Biochemist: The target is a type II toxin-antitoxin system YafQ family toxin from Campylobacterales: MLKLKIENSFKRDVKIAYKQGLKQDEIEPIIHKLLSQELLEPKYKDHKLQGDLKDFRECHIKPDLLLIYQVKQDSLHLVRIGSHSHLFK

The starting nanobody, numbered sequentially, is: EVQLVESGGGLVQAGGSLRLSCAASGFTIDDYFMGWYRQAPGKQRVVVASIFNGVYTYYPDSVKGRFTISRDNAKNTVYLQMNSLKPEDTAVYYCAKAEDSDSPIDHWGQGTQVTVSS

In silico complex, binder last:
């Protein structure tokens, strides 16, 4: 099971997401699957990012709520969370 | 100044339930890993629950399915709901604050006694 690391950008993002209606039962199961290195169900559209972000992965917690994360060595890093427009303006 | 104040401990019959509260001041709990630890007489403090802002919870097998950690960010308070209590759950329960999941504990509360009688 991977170690969990929370980046400061994610700490700021997730507060906004909760104010906008994110619920614990929508995100926590996904985090536990990622920590266990289990494949996510297809509906979460988990994939590698391209270009300058090629070392990162993205999945859709909800249709317009993206999680940006990275697995390094033995750690899962939560990097960003938010809508596409918030993350990629 | 950081303070953690636990409450809700007491005497309960085996099979019963208790809810502990940890009121935090001097920082906002949503930026940190918050946890519940317990110490039985003559034993070391051990984790029984850990939480990060509704994103992550952890429970050891000894309490998984019986204990639930939660938080209310508006009240800056962390809770531990303990169900199906057993005599081996008897301990002093401590609230704790840490920067990361594997980090040393920054601050401890004073603790609240939980006693489970058979």
């Amino acid at each position: 099971m991977l170690k969990l690391k929370i980046e400061n950008s994610f700490k700021r993002d997730v507060k906004i997401a909760y104010k906008q209606g994110l619920k614990q039962d929508e995100i926590e199961p996904i985090i536990h699957k990622l920590l266990s290195q289990e494949l996510l169900e297809p509906k979460y559209k988990d994939h590698k990012l391209q270009g300058d972000l090629k070392d990162f992965r993205e999945c859709h917690i909800k249709p317009d709520l993206l999680l940006i994360y990275q697995v390094k060595q033995d750690s899962l890093h939560l990097v960003r969370i938010g809508s596409h427009s918030h993350l990629f303006k | 100044e950081v303070q953690l104040v636990e409450s809700g401990g007491g005497l309960v019959q085996a099979g019963g339930s208790l809810r502990l509260s940890c009121a935090a001041s001097g920082f906002t709990i949503d930026d940190y890993f918050m946890g519940w630890y317990r110490q039985a007489p003559g034993k070391q403090r051990v984790v029984v629950a850990s939480i990060f802002n509704g994103v992550y919870t952890y429970y050891p097998d000894s309490v998984k399915g019986r204990f639930t950690i939660s938080r209310d960010n508006a009240k800056n308070t962390v809770y531990l709901q303990m169900n199906s209590l057993k005599p081996e759950d008897t301990a002093v329960y401590y609230c704790a604050k840490a920067e990361d999941s594997d980090s040393p504990i920054d601050h401890w509360g004073q603790g609240t006694q939980v006693t489970v009688s058979s």

Structural biologist: All structures and binding outcomes here are computed predictions, not measurements.

Biochemist: The first step changes the binder's T to D at position 28 and D to Q at position 31. T28 has no steady contact; D31 salt-bridges target K15, and its backbone hydrogen-bonds target K11. What happens?

Structural biologist: Predicted binding improves, making this the current lead. Q31 keeps the backbone bond and trades the bridge for packing against K11. D28 may suit the nearby positive charge, but neither substitution is isolated.

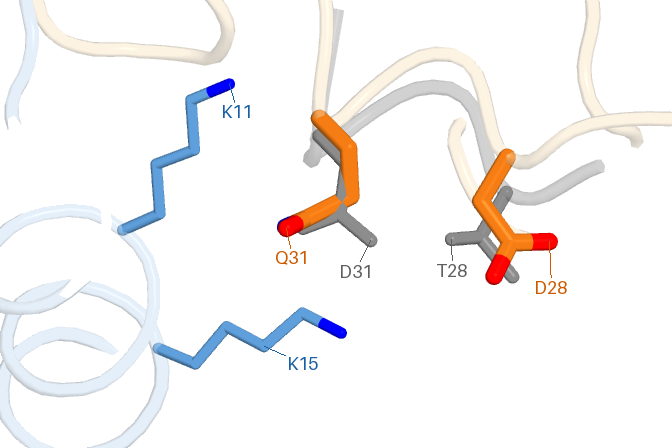
Substitutions to D28 and Q31 near target K11 and K15, with old side chains gray, new ones orange and target residues blue. Here and below, any dashes link polar atoms that lie close in one sampled model; some don't hold up in repeat predictions, and the text doesn't count them.

Biochemist: What about D to P at position 30 and S to F at position 101? D30 pairs with target K15; S101 touches target L4 and hydrogen-bonds its backbone.

Structural biologist: Predicted affinity falls sharply, and no reliable complex emerges. Proline cannot keep the salt bridge, nor phenylalanine the hydroxyl bond; either loss could matter.

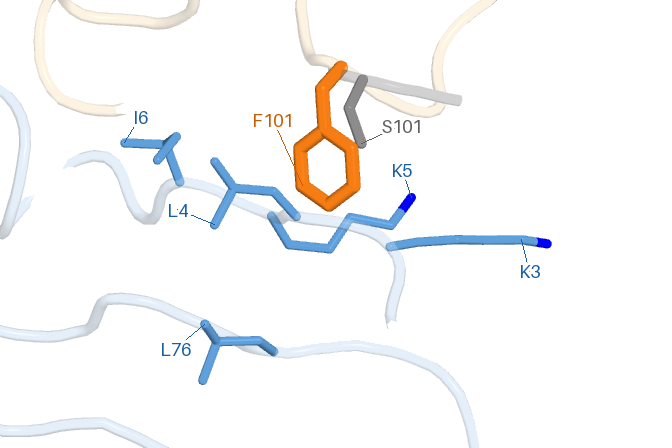
S to F at position 101, overlaid on the lead's pose near target L4.

Biochemist: And Y to E at position 56? Y56 rests against target L4, H32 and L35.

Structural biologist: Computed binding drops steeply, leaving the placement uncertain. This largely hydrophobic patch probably prefers an aromatic ring to a carboxylate, which is costly to bury.

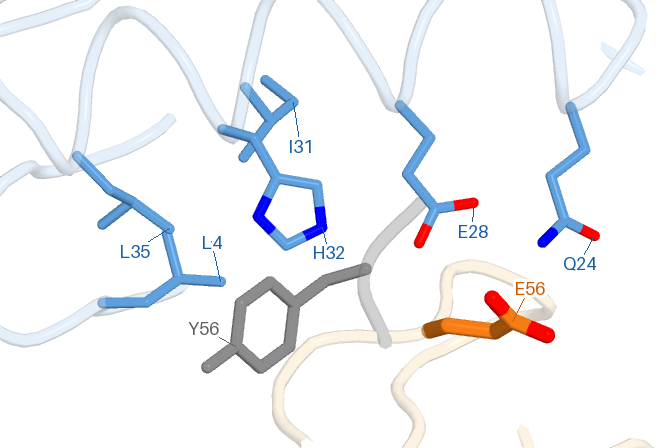
Y to E at position 56, overlaid near target L4, H32 and L35.

Biochemist: Next come D to P at position 30, T to V at 57, D to R at 100 and D to L at 102. The aspartates contact target K15, K5 and K3; T57 hydrogen-bonds target E28 and H32.

Structural biologist: This is a far poorer predicted binder, with no dependable structure. Stripping acids from beside lysines plausibly hurts, as might losing threonine's hydroxyl.

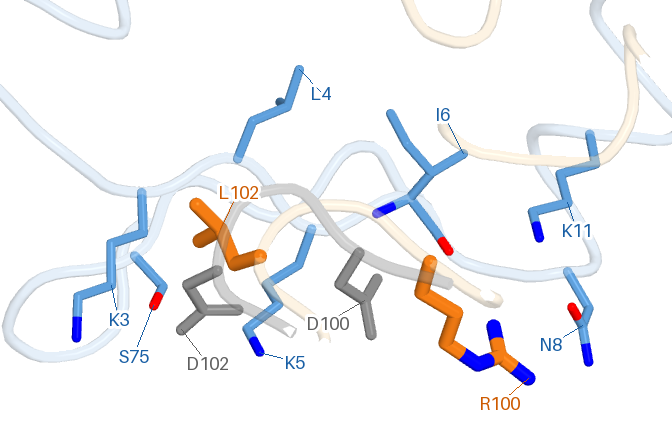
Substitutions to R100 and L102, overlaid near target K3 and K5.

Biochemist: What of D to T at position 30, Q to R at 31, F to R at 52 and Y to F at 56? On the target, D30 meets K15, Q31 meets K11, F52 touches I6 and K11, and Y56 covers the L35 patch.

Structural biologist: Predicted binding is greatly reduced, and the new contacts are uncertain. The arginines may be repelled around K11.

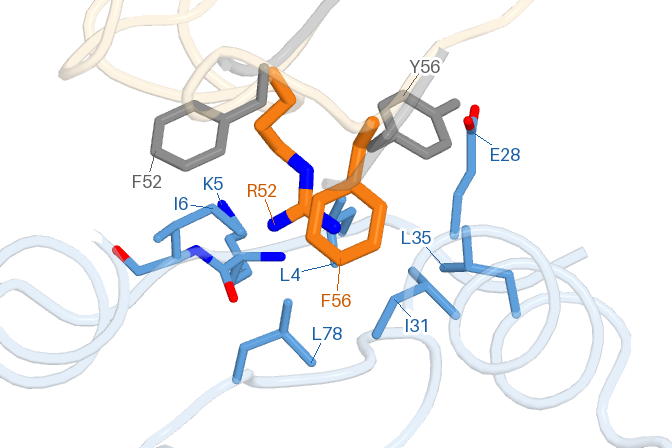
Substitutions to R52 and F56, overlaid near target L4, I6 and L35.

Biochemist: And G to I at position 54, where the glycine backbone hydrogen-bonds target Y18?

Structural biologist: Predicted affinity rises sharply, and this becomes the current lead. I54 nestles against target Y18, L22, Q24 and I27. Covering that partly hydrophobic surface apparently outweighs losing the hydrogen bond and binder D30's bridge to target K15.

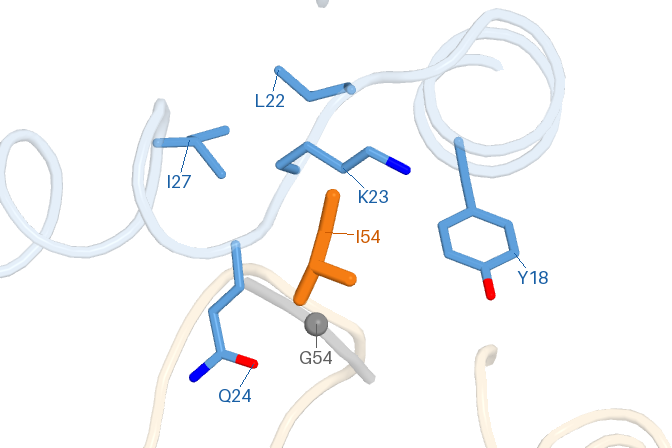
G to I at position 54, near target Y18, L22, Q24 and I27.

Biochemist: Now F to Y at position 33, I to L at 54, D to R at 100 and D to L at 102? F33 touches target L4 and I6, I54 the Y18 patch, and the aspartates target K3 and K5.

Structural biologist: Computed binding goes far down, without a trustworthy pose. Charge mismatch is again plausible, though the subtler substitutions may contribute.

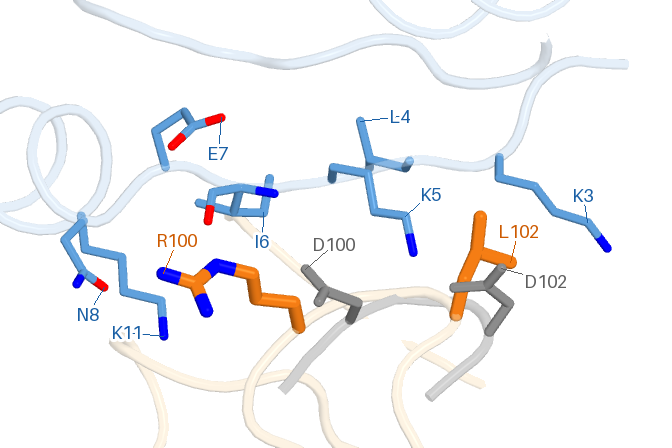
Substitutions to R100 and L102, overlaid near target K3 and K5.

Biochemist: How about Q to D at position 31 and P to D at 104? Q31 packs and hydrogen-bonds with target K11; P104 has no steady partner.

Structural biologist: Predicted binding is essentially unchanged, so the current lead stays. D31 keeps its backbone bond and regains the bridge to target K15, perhaps an even trade. D104 makes no lasting contact.

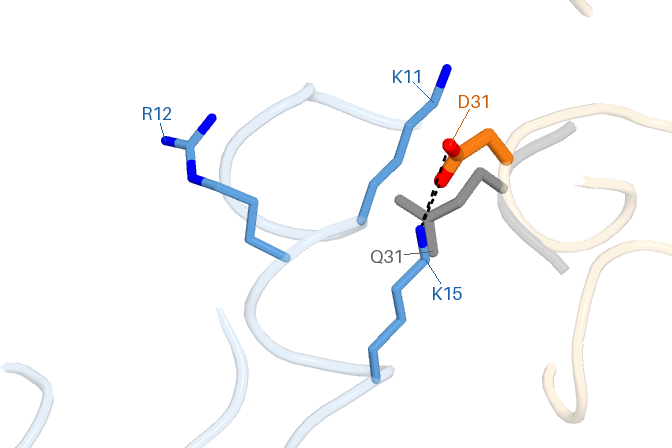
Q to D at position 31, near target K11 and K15.

Biochemist: Then F to Y at position 33, F to S at 52, S to L at 101 and D to W at 102? Together these residues line target K3 through I6, with F52 also reaching F10 and K11.

Structural biologist: They are predicted to impair binding severely. No convincing complex forms, possibly because both aromatic packing and polar pairing along that strand suffer.

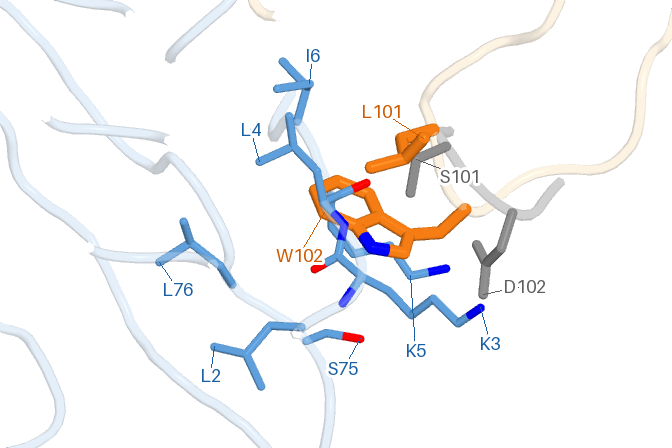
Substitutions to L101 and W102, overlaid near target K3, L4 and K5.

Biochemist: And V to W at position 55? V55 sits against target F10 and I31.

Structural biologist: Predicted affinity falls steeply. W55 adds target I27, E28 and L78, plus a hydrogen bond to Y18, and binder N53 and D100 gain bonds too. But I54 loses target L22 and I27, and T57 its backbone bond to E28. The bulky ring seems to dislodge its neighbors.

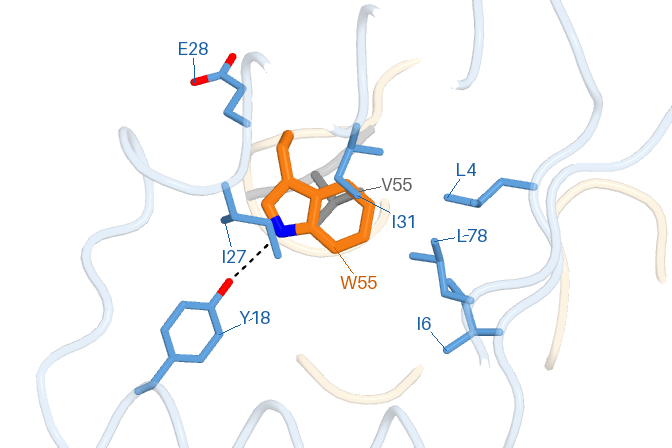
V to W at position 55, with the old binder overlaid on the new pose, near target Y18, I27 and I31.

Biochemist: What about F to R at position 33, F to L at 52, E to Y at 99 and D to Q at 100? Both phenylalanines touch target I6, E99 bridges to target K11, and D100 touches target K5.

Structural biologist: The result is a much poorer predicted binder that cannot be placed reliably. Charge on a hydrophobic patch and the removal of acids are plausible causes.

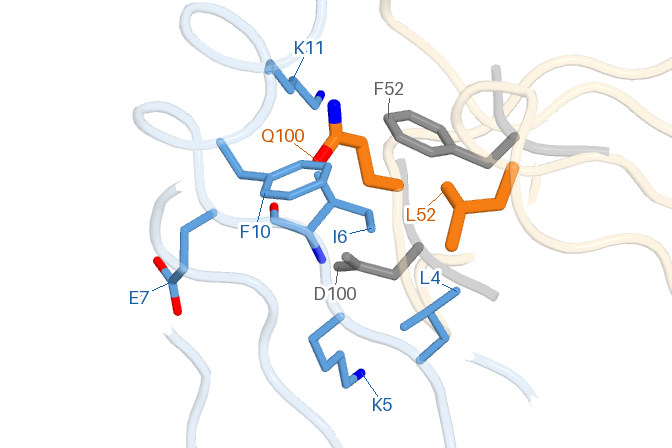
Substitutions to L52 and Q100, overlaid near target K5, I6 and K11.

Biochemist: Next are F to Y at position 33, F to D at 52, I to G at 54 and T to R at 57. On the target, the rings flank I6, I54 covers the Y18 patch, and T57 bonds to E28 and H32.

Structural biologist: Computed binding plunges, with no settled pose. Lost hydrophobic packing probably contributes.

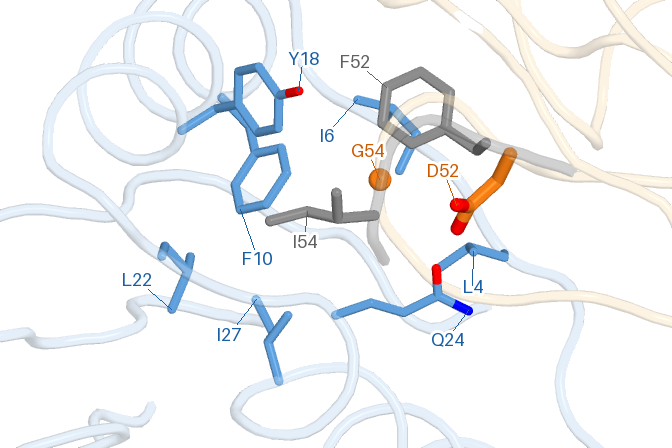
Substitutions to D52 and G54, overlaid near target I6, Y18 and I27.

Biochemist: And Q to D at position 31, M to I at 34, N to S at 53 and A to S at 98? Q31 engages target K11, N53 grazes target V14, and the others lack steady contacts.

Structural biologist: Predicted binding improves, and this is now the current lead. D31 bridges to target K15, I54 extends to V14, and framework N73 reaches target Y18, while S53 still only brushes V14. Since D31 brings no gain alongside D104, the other substitutions may help by adjusting the loops, though their own contacts don't explain it.

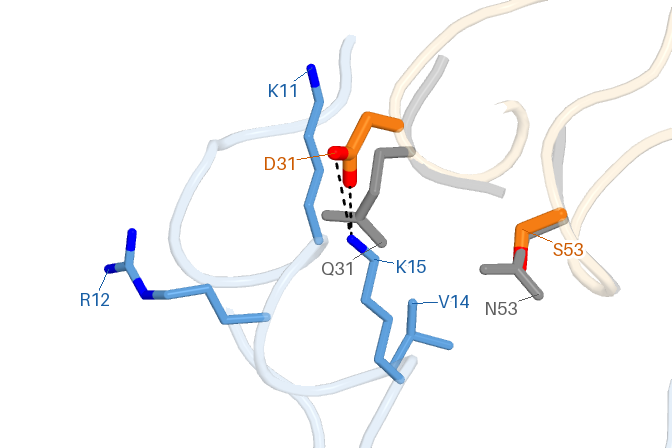
Substitutions to D31 and S53, near target K11, V14 and K15.

Biochemist: What of D to Y at position 31 and F to S at 33? D31 holds target K11 and K15; F33 covers target L4 and I6.

Structural biologist: Predicted affinity drops greatly, and the arrangement is uncertain. Tyrosine cannot form the salt bridge, and serine is probably too small to replace the ring.

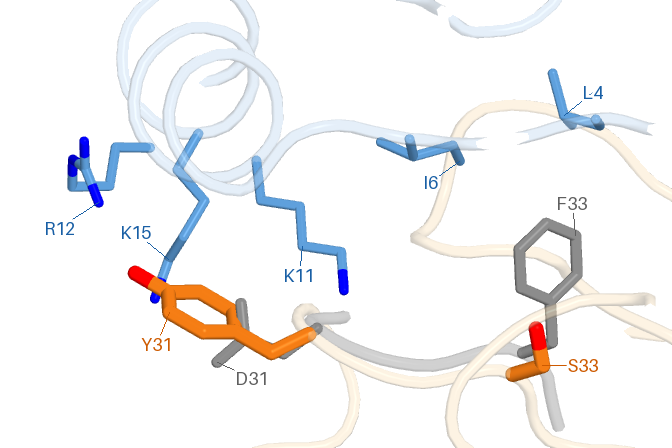
Substitutions to Y31 and S33, near target L4, I6 and K15.

Biochemist: And I to G at position 54 with S to G at 103? I54 covers the target's Y18 patch; S103 has no steady contact.

Structural biologist: Computed binding goes down. G54 recovers its backbone bond to Y18, but the isoleucine's packing and binder N73's contact vanish. G103 stays uninvolved, so position 54 is the likelier cause.

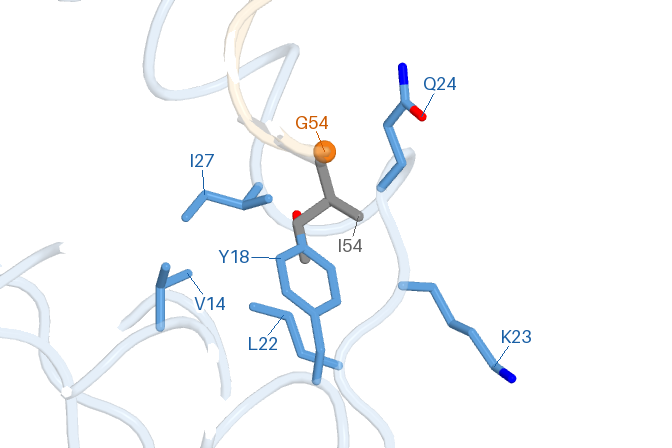
I to G at position 54, near target V14, Y18 and I27.

Biochemist: How about F to R at position 52 and D to E at 102? F52 lies against target I6 and K11; D102 bridges to target K3 and K5.

Structural biologist: Predicted binding is much reduced. R52 still touches I6 but brings positive charge near K11, while E102 touches K3 without either bridge. Binder N73 and S101 also lose packing. Both repulsion and the longer acid's geometry may matter.

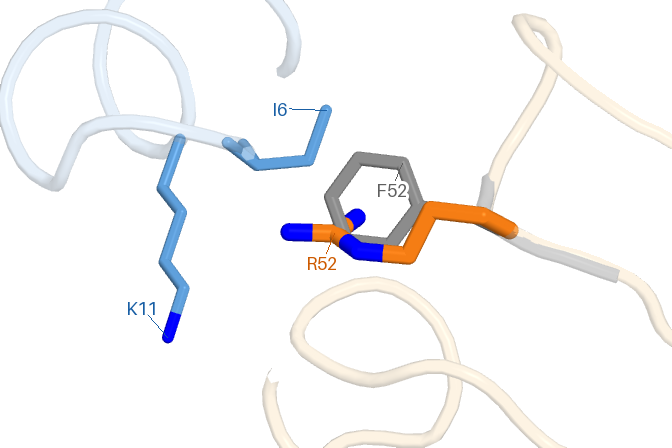
F to R at position 52, near target I6 and K11.

Biochemist: Which design is best overall?

Structural biologist: The one carrying D28, I34, S53, I54 and S98, with D31 restored. It is a far better predicted binder than the start, with a confidently modelled interface: EVQLVESGGGLVQAGGSLRLSCAASGFDIDDYFIGWYRQAPGKQRVVVASIFSIVYTYYPDSVKGRFTISRDNAKNTVYLQMNSLKPEDTAVYYCAKSEDSDSPIDHWGQGTQVTVSS

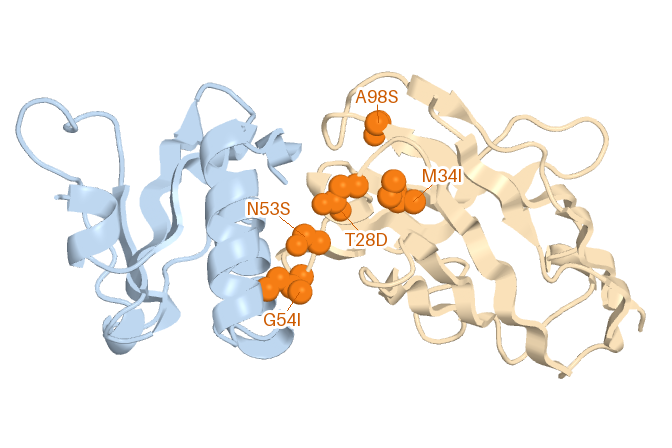
The final complex, with target pale blue, binder pale orange and side chains differing from the start as orange spheres.

Biochemist: So what does this target want?

Structural biologist: The predictions favor a hydrophobic center bordered by acids. Single substitutions give the clearest evidence: isoleucine at binder position 54 against target Y18, L22 and I27, compact valine at 55 against F10 and I31, and tyrosine over glutamate at 56 against L4, H32 and L35.

Support elsewhere comes from contacts and combined substitutions. Binder F33 and F52 cover target I6, while the small hydroxyl residues T57 and S101 hydrogen-bond target E28 and the L4 backbone, respectively. The binder's acids pair with target lysines: D28 and D31 with K15, E99 with K11, D100 with K5, and D102 with K3 and K5.

The predictions disfavor arginines near those lysines, charged or small replacements for the aromatic rings, and bulk at position 55 that gains contacts at its neighbors' expense.